Nanobody mutations at a lysine-lined helix of UspA

The most distinctive residue of this site is a glutamate. It stands on a helix of the target among several lysines, so a binder laid along that helix meets both signs of charge within a few residues. The target is the universal stress protein UspA from Gammaproteobacteria, and the binder is a nanobody, a single antibody domain that makes contact mainly through three loops, CDR1, CDR2 and CDR3. All structures here are modelled, and every statement about binding is a computer's prediction, not a laboratory measurement.

Target sequence: MFKTILMPIDLQETHLAVKAVKIAIDEARKHSAEIHVLTVIPGFGMPLVSTFFPDNTIKDAMKTVAKELKKYIASNIPNDITTHPHIAEGSPAERILNLAEKLKSDLIIIPSHAQSLGQVFLGSCAAKVVEHARCSVMVIKG

Starting nanobody: EVQLVESGGGLVQAGGSLRLSCVASGINLRNSVRAWYRQPPGNERDWVATIFRSESDYADSVKGRFTVSRDNAKNTLYLQMNSLEPEDTATYYCWDLKYGIWGQGTLVTVSS

Here is the predicted structure of the unmutated complex.
């Protein structure tokens, strides 16, 4: 059923991804799917208010983040599952949706976090992805 | 109040060493991308080093001489600077990507 799974991960908040990673592995094994791991800089919790970054500060960080993403994948996803790293700069929701379209992903597994008793609070990124994705979206809380 | 405060700058002779510290308050920096930049007198701010989790990278001009590290228990970022040269004279700034913030800087002067 699912053959191309897109899983965005904020490497600065990996504790939020633990369940999502486990579920992605299970889905990939069930369906012989490949996993595309995307991280977006500066991060998924960044305020939408204009943030000025001096020239090249994001570029200076990209190499270091890329190395860490590869280590994260090697440490957290079994090597028998075909996995592809992706790094993008910009708005997380837009980059997730654009990559999902490019890859023709059939499932997006997005980590999220409930904050209110009796109410589910989706992060603004997860909410935008759910609203605009053209494929199935699985939001994993916890 | 979220702040980064650098310290450890001063006057040092060429060939000497200094260790800079950047203490964070009001935020937990355990998992953020952290970097050191420097601004030589009359020049633009230049990248020095980046640390993120287990990875670090350095500008070519400081490779082998400078080491970035952190102490999560003290919420502190370090820059160990060895074999200092007069060209290393600058105001050094720490920077955090997650929150998009800079410290106020600490001056390092390397005399010949």
């Amino acid at each position: 059923m699912f053959k191309t799974i897109l899983m965005p991960i904020d490497l600065q908040e990996t504790h939020l991804a633990v369940k999502a990673v486990k579920i992605a592995i299970d889905e990939a094994r069930k369906h012989s799917a490949e996993i595309h791991v995307l991280t977006v800089i500066p991060g998924f919790g960044m305020p939408l208010v204009s943030t000025f970054f001096p020239d090249n500060t994001i570029k200076d960080a990209m190499k270091t983040v890329a190395k860490e993403l590869k280590k994260y994948i090697a440490s957290n996803i079994p090597n028998d599952i075909t996995t592809h790293p992706h790094i993008a700069e910009g708005s997380p929701a837009e980059r997730i949706l654009n990559l999902a379209e490019k890859l023709k992903s059939d499932l997006i597994i997005i980590p999220s976090h409930a904050q209110s008793l009796g109410q589910v609070f989706l992060g603004s990124c997860a909410a935008k992805v759910v609203e605009h994705a053209r494929c199935s979206v699985m939001v994993i809380k916890g | 109040e979220v702040q980064l405060v650098e310290s450890g700058g001063g006057l040092v002779q060429a060939g000497g060493s200094l260790r800079l510290s950047c203490v964070a308050s009001g935020i937990n920096l355990r998992n953020s991308v952290r970097a050191w930049y420097r601004q030589p007198p009359g020049n633009e701010r230049d990248w020095v080093a980046t640390i993120f989790r287990s990875e670090s990278d350095y500008a070519d001009s400081v490779k082998g001489r400078f080491t970035v590290s952190r102490d999560n228990a003290k919420n502190t970022l370090y820059l160990q600077m060895n074999s200092l040269e007069p060209e290393d004279t600058a105001t050094y700034y720490c920077w955090d990507l997650k929150y998009g913030i800079w410290g106020q800087g600490t001056l390092v002067t390397v005399s010949s």

Residues are numbered sequentially along each chain. The glutamate is Glu68 of the target, and its neighbors Lys63, Lys67 and Lys71 supply the positive charge. Thr64 and Val65 lie on the same helix, Leu11 and Gln12 on a loop beside it, and Thr57, Asp60 and Ala61 on a nearby helical stretch. In the starting nanobody, CDR2 covers the charged helix: Phe52 rests on Leu11, Gln12, Val65 and Glu68, while Arg53, Ser54, Glu55 and Asp57 make polar contacts. Trp95 and Leu97 of CDR3 cover Thr57 and the Ile41–Pro42 edge. Each trial below is compared with the reference, the best design so far, which at first is this starting nanobody.

Trial 1. Three CDR2 mutations are made together: F52V, S54K and E55M. In the reference, Phe52 packs against Leu11, Gln12, Val65 and Glu68; Ser54 hydrogen-bonds to Glu68 and Lys71; and Glu55 forms a salt bridge with Lys71 while sitting close to the like-charged Glu68. The combination is predicted to diminish binding sharply, and the reference stays unchanged. The model offers no trustworthy placement for the new side chains, so their contacts cannot be read. One possible factor is that a lysine at 54 brings positive charge toward Lys71, but the three mutations cannot be separated.

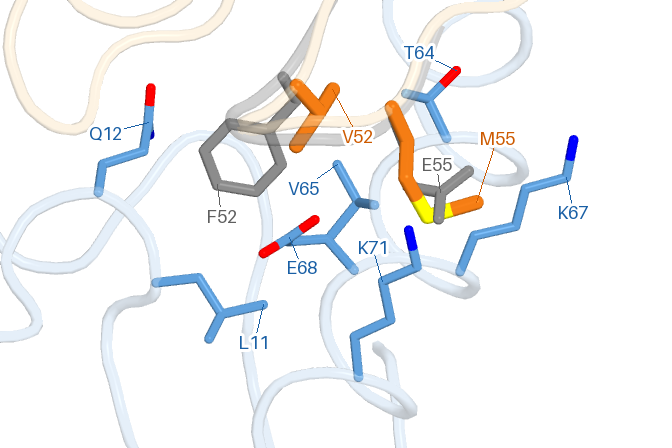
F52V and E55M laid onto the earlier design's pose, with the old side chains in gray, the new ones in orange, and target residues including Leu11, Val65, Glu68 and Lys71 in blue. Throughout, dashed lines are the polar contacts of just the one model drawn; the description keeps to bonds found in a majority of the models.

Trial 2. The mutation is L97Y, in CDR3. Leu97 packs on the target's Ile41 and Pro42, a small nonpolar patch. With tyrosine there, the design is predicted to bind more weakly, and leucine is kept. Tyr97 leaves that patch and packs on Ala61 instead, and the binder's Asp57 loses its packing on Lys63. The larger, partly polar ring probably suits the patch less well than a compact aliphatic side chain.

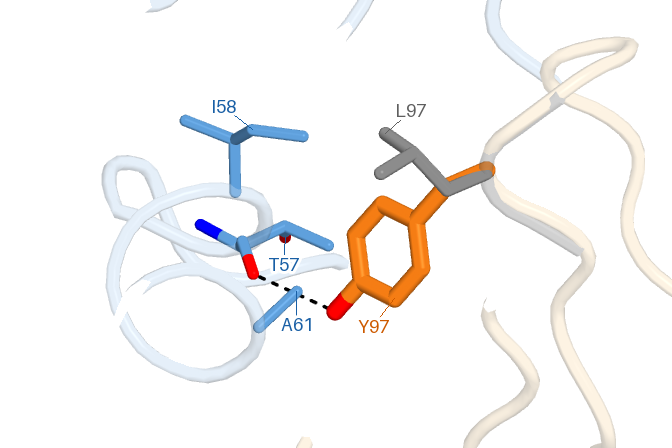
L97Y, with the old binder laid onto the new pose, near the target's Thr57, Ile58 and Ala61.

Trial 3. Two CDR3 mutations come together, L97I and K98R. Leu97 again starts on Ile41 and Pro42, while Lys98 packs on Gln12 and pairs with the negative charge of Glu13. Predicted affinity is essentially unchanged, and neither mutation is carried forward. Ile97 keeps both contacts and adds Ile58; Arg98 keeps both the packing and the salt bridge. Each swap preserves the character of the side chain, aliphatic for aliphatic and positive for positive, which likely explains the even result.

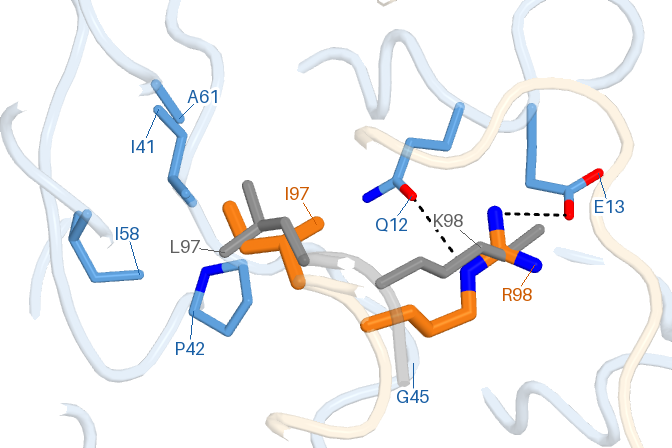
L97I and K98R beside target residues including Gln12, Glu13, Ile41, Pro42 and Ile58.

Trial 4. The mutation is S56I, in CDR2. Ser56 lies at the margin of the interface, with only slight contact to Thr64 and Lys67. The change is computed to be favorable, so Ile56 joins the reference. Yet the isoleucine makes no lasting contact with the target, and the contacts therefore do not explain the gain.

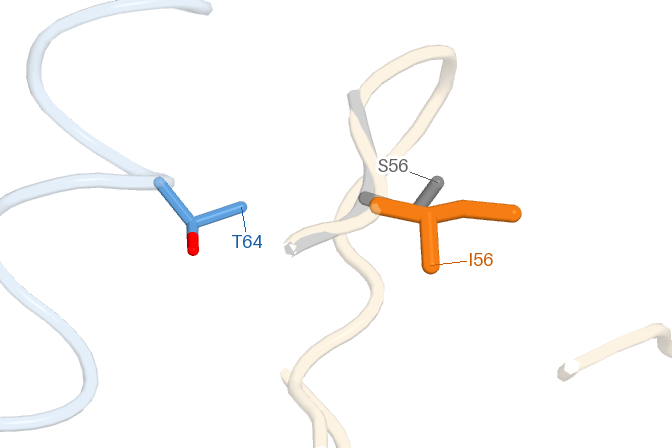
S56I near the target's Thr64.

Trial 5. W95N replaces the large aromatic side chain at the base of CDR3. In the reference, Trp95 packs on the target's Phe53 and Thr57. The mutation is expected to hurt binding badly, and tryptophan stays. Asn95 touches Phe44 instead, and the whole nanobody shifts: Tyr37 gives up its hydrogen bond to Asp60 for one to the backbone of Thr57, and Leu97 loses Pro42. A small polar side chain probably cannot replace the broad nonpolar surface that tryptophan offers here.

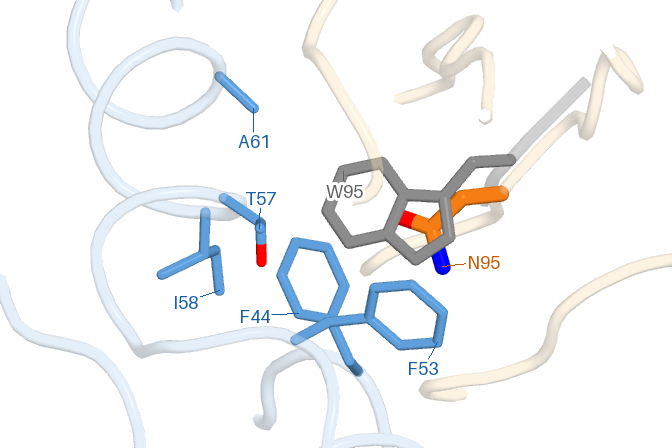
W95N with target residues Phe44, Phe53, Thr57, Ile58 and Ala61.

Trial 6. N31Q in CDR1 is combined with T50L in CDR2. Asn31 has only a glancing contact with Gln12, whereas Thr50 packs on Thr64. The pair is predicted to bind more weakly than the reference, which is retained. Gln31 still only grazes the target, now near Gln12, Glu13 and His15. Leu50 moves off Thr64 and onto Asp60 and Ala61, and Asp57 loses its packing on Thr64. Placing a nonpolar leucine against the charged Asp60 may be part of the cost, though the trial does not isolate it.

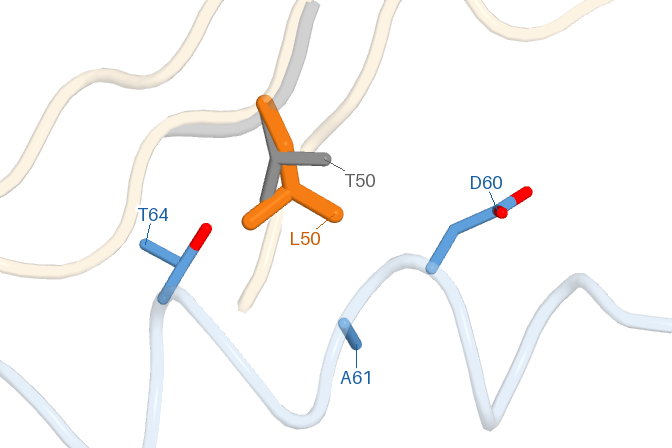
T50L with the target's Asp60, Ala61 and Thr64.

Trial 7. E55R reverses the charge at a single CDR2 position. Glu55 packs on Lys67, Glu68 and Lys71 and forms a salt bridge with Lys71, although its own charge is repelled by nearby Glu68. The reversal is computed to be strongly unfavorable, and Glu55 remains. No dependable position emerges for Arg55. Since the mutation stands alone, the loss belongs to it, and the likely reason is repulsion between the arginine and the lysines at 67 and 71.

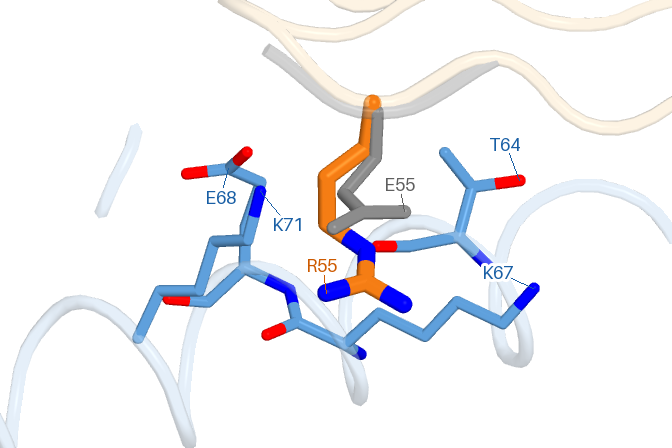
E55R laid onto the earlier design's pose, with the target's Thr64, Lys67, Glu68 and Lys71.

Trial 8. F52I, R53Q and W95L are introduced at once. Phe52 packs on Leu11, Gln12, Val65 and Glu68; Arg53 hydrogen-bonds to Thr14 and to the backbone of Leu11 and packs on Glu68; Trp95 packs on Phe53 and Thr57. Predicted affinity decreases, and all three original residues are kept. Ile52 holds much of its site but loses Gln12, Gln53 loses the bond to Thr14, and Leu95 only brushes Ile58. Replacing two aromatic side chains with smaller ones probably leaves less surface in contact, but the share of each mutation is unknown.

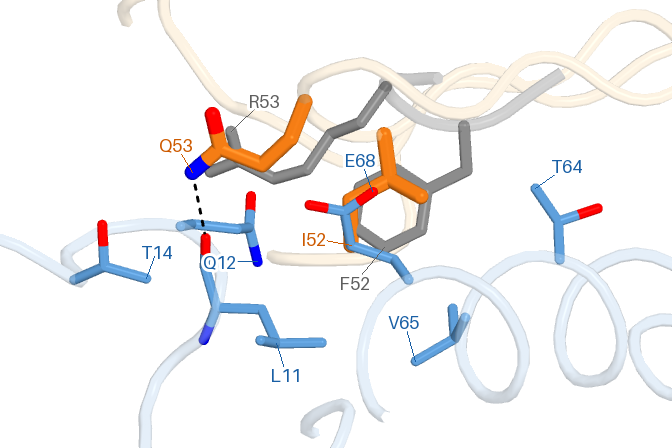
F52I and R53Q with target residues including Leu11, Gln12, Thr14, Val65 and Glu68.

Trial 9. This set is F52I and S54W in CDR2 with G100S in CDR3. Phe52 has the packing already described, Ser54 hydrogen-bonds to Glu68 and Lys71, and Gly100 lies close to the target's Phe53 with little contact. The set is predicted to weaken binding greatly, and none of it is adopted. The model does not settle on a reliable arrangement for any of the three. Tryptophan is far bulkier than serine and may not fit where Ser54 meets the helix, but the trial cannot single it out.

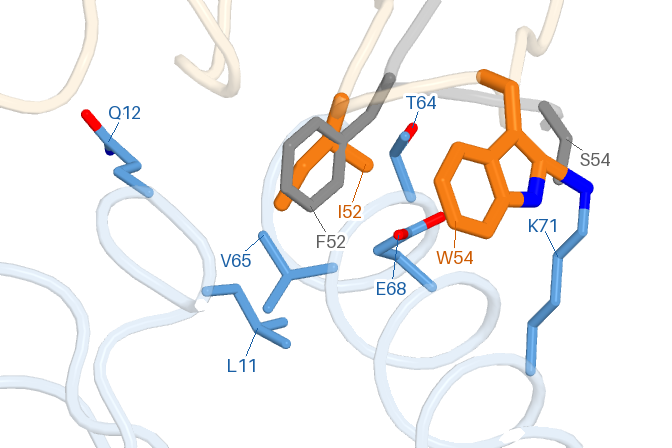
F52I and S54W with target residues including Leu11, Val65, Glu68 and Lys71.

Trial 10. F52N and R53Y change two neighboring CDR2 residues. Phe52 supplies nonpolar packing over Leu11 and Val65, and Arg53 contributes hydrogen bonds to Thr14 and to the backbone of Leu11, along with packing on Glu68. Together the mutations are expected to hurt binding severely, so the reference again stands. Neither new side chain is placed with confidence. Asparagine is small and polar, probably a poor match for the nonpolar surface under Phe52; how much the loss of Arg53 adds is unresolved.

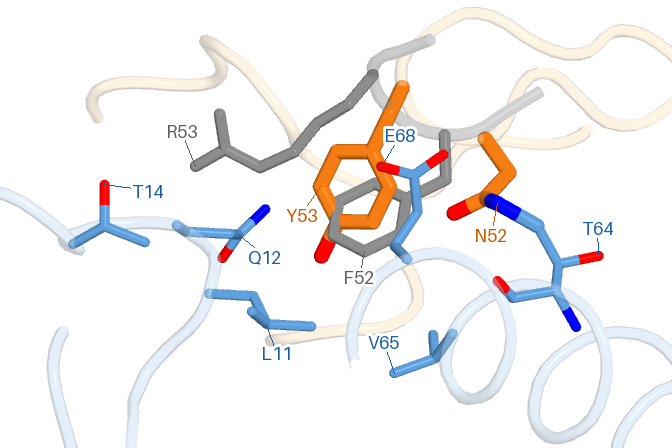
F52N and R53Y with target residues including Leu11, Thr14, Val65 and Glu68.

Trial 11. E55T in CDR2 is paired with G100Q in CDR3. Glu55 has its salt bridge to Lys71 and its uneasy closeness to Glu68; Gly100 makes almost no contact. The pair is predicted to boost binding, and both Thr55 and Gln100 enter the reference. Thr55 packs on Thr64 and Lys67 and hydrogen-bonds to Glu68 and Lys71, with a further bond from its backbone to Glu68. Gln100 packs on Phe44, and Trp95 now reaches Ile58. Removing a negative charge beside Glu68 while keeping polar contacts is a plausible benefit, but Gln100 may contribute too.

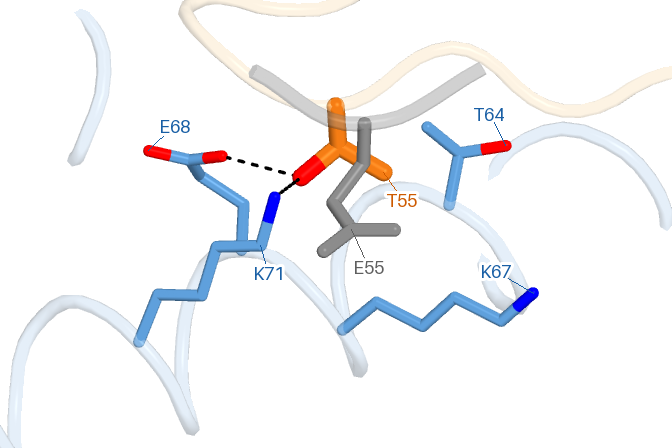
E55T with the target's Thr64, Lys67, Glu68 and Lys71.

Trial 12. D57Y in CDR2 is made with Y99F in CDR3. Asp57 forms a salt bridge with Lys67, hydrogen-bonds to Thr64 and packs on both; Tyr99 has no lasting contact with the target. Binding is predicted to fall steeply, and the reference keeps Asp57 and Tyr99. Tyr57 still packs on Lys63 and Lys67 but has no charge to pair with them, and backbone hydrogen bonds from Ser54 and Thr55 to Glu68 disappear. Loss of the negative charge is the likely main cause, because Phe99, like the tyrosine before it, makes no steady contact.

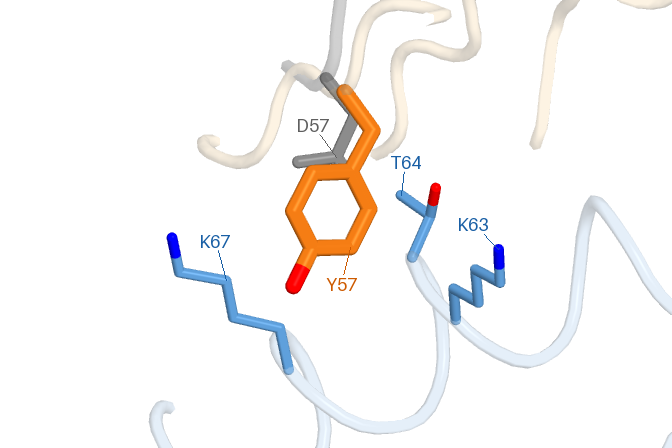
D57Y with the target's Lys63, Thr64 and Lys67.

Trial 13. S32A and R34M in CDR1 accompany W95Y in CDR3. Ser32 only skims Gln12, Arg34 does not steadily touch the target, and Trp95 packs on Thr57, Ile58 and Ala61. The trio is computed to be favorable, and all three mutations are carried forward. Tyr95 packs on Thr57 and adds a hydrogen bond to it, Val33 gains packing on Gln12 and Val65, and Thr50 gains Ala61. There are losses as well: Arg53 gives up its hydrogen bond to Thr14 and its salt bridge with Glu68. Tyrosine keeps an aromatic ring while adding a polar group, which may help, but the gain cannot be assigned to one mutation.

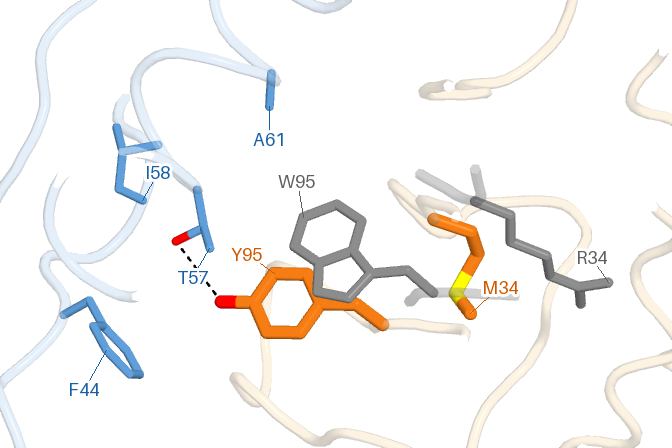
W95Y and R34M with the target's Phe44, Thr57, Ile58 and Ala61.

Trial 14. D57E lengthens an acidic side chain by one carbon. Asp57 packs on Lys63, Thr64 and Lys67, forms salt bridges with both lysines and hydrogen-bonds to Thr64. The mutation leaves predicted binding about where it was, and aspartate is retained. Glu57 keeps the packing and both salt bridges but not the hydrogen bond. The preserved negative charge probably accounts for most of the similarity.

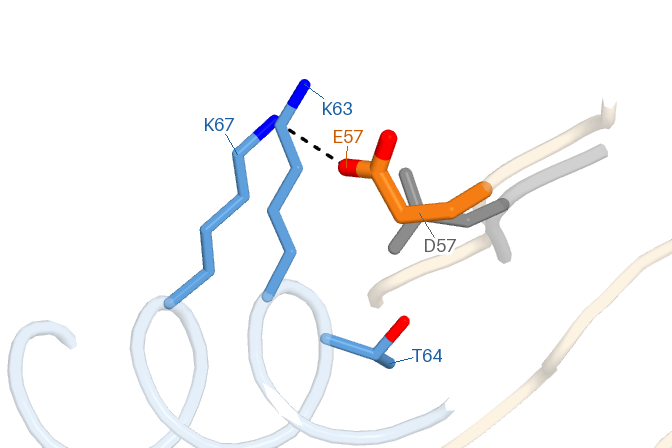
D57E with the target's Lys63, Thr64 and Lys67.

Trial 15. A32V in CDR1 is joined to F52M in CDR2. Ala32 barely reaches Gln12, while Phe52 packs on Leu11, Gln12, Val65 and Glu68. The pair is predicted to bind much more weakly, and both original residues stay. Met52 keeps Leu11, Gln12 and Glu68 but loses Val65. Nearby, Ser54 loses its hydrogen bonds to Glu68, and Tyr37 loses its bond to Asp60. Methionine is nonpolar but lacks the aromatic ring, a possible reason for the loss, though Val32 may share in it.

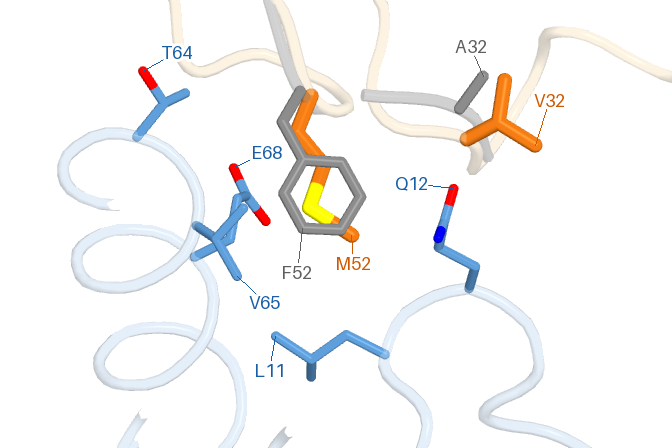
F52M and A32V with target residues including Leu11, Gln12, Val65 and Glu68.

The best design is therefore the reference established in trial 13. It carries S32A, R34M, E55T, S56I, W95Y and G100Q, and it is predicted to bind far more tightly than the starting nanobody.

Final nanobody: EVQLVESGGGLVQAGGSLRLSCVASGINLRNAVMAWYRQPPGNERDWVATIFRSTIDYADSVKGRFTVSRDNAKNTLYLQMNSLEPEDTATYYCYDLKYQIWGQGTLVTVSS

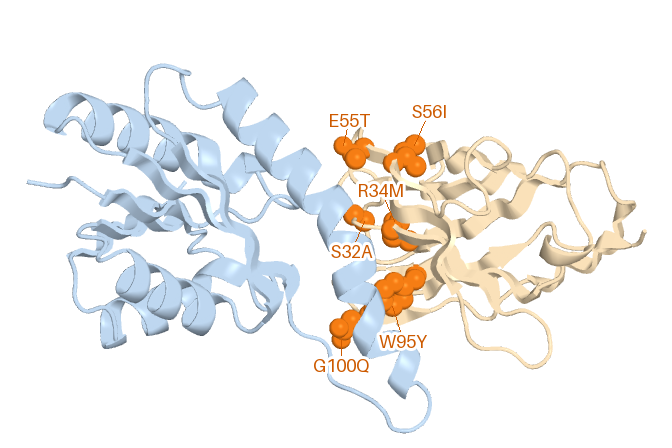
The whole final complex, with the target in pale blue, the binder in pale orange, and the side chains that differ from the start as orange spheres.

What this target wants, as far as the predictions show, is a CDR2 that matches the helix residue by residue. Position 52 favors a large aromatic side chain over Leu11, Gln12 and Val65: valine, isoleucine, asparagine and methionine all appear in weaker designs, though always alongside other mutations. Position 57 favors a negative charge facing Lys63 and Lys67. Aspartate and glutamate perform alike, while tyrosine appears in a much weaker pair.

Position 55 lies between Glu68 and the lysines, so a small polar residue such as threonine looks suitable, and arginine, tested alone, is one to avoid. At 54, the small serine hydrogen-bonds to Glu68 and Lys71, and lysine and tryptophan occur only in designs that fare badly. Arg53 is also best kept, with less certainty, since its replacements were never tested alone.

In CDR3, position 95 favors an aromatic residue over Thr57. Tryptophan serves well, tyrosine belongs to the best design, and asparagine alone is very costly. Position 97 prefers a compact aliphatic residue near Ile41, with tyrosine disfavored. Thr50 is worth keeping beside Thr64, while the case against leucine there rests on a paired trial. Isoleucine at 56 is favored on its own, for reasons the contacts do not reveal. The benefits of Ala32, Met34 and Gln100 remain tied to the mutations that came with them.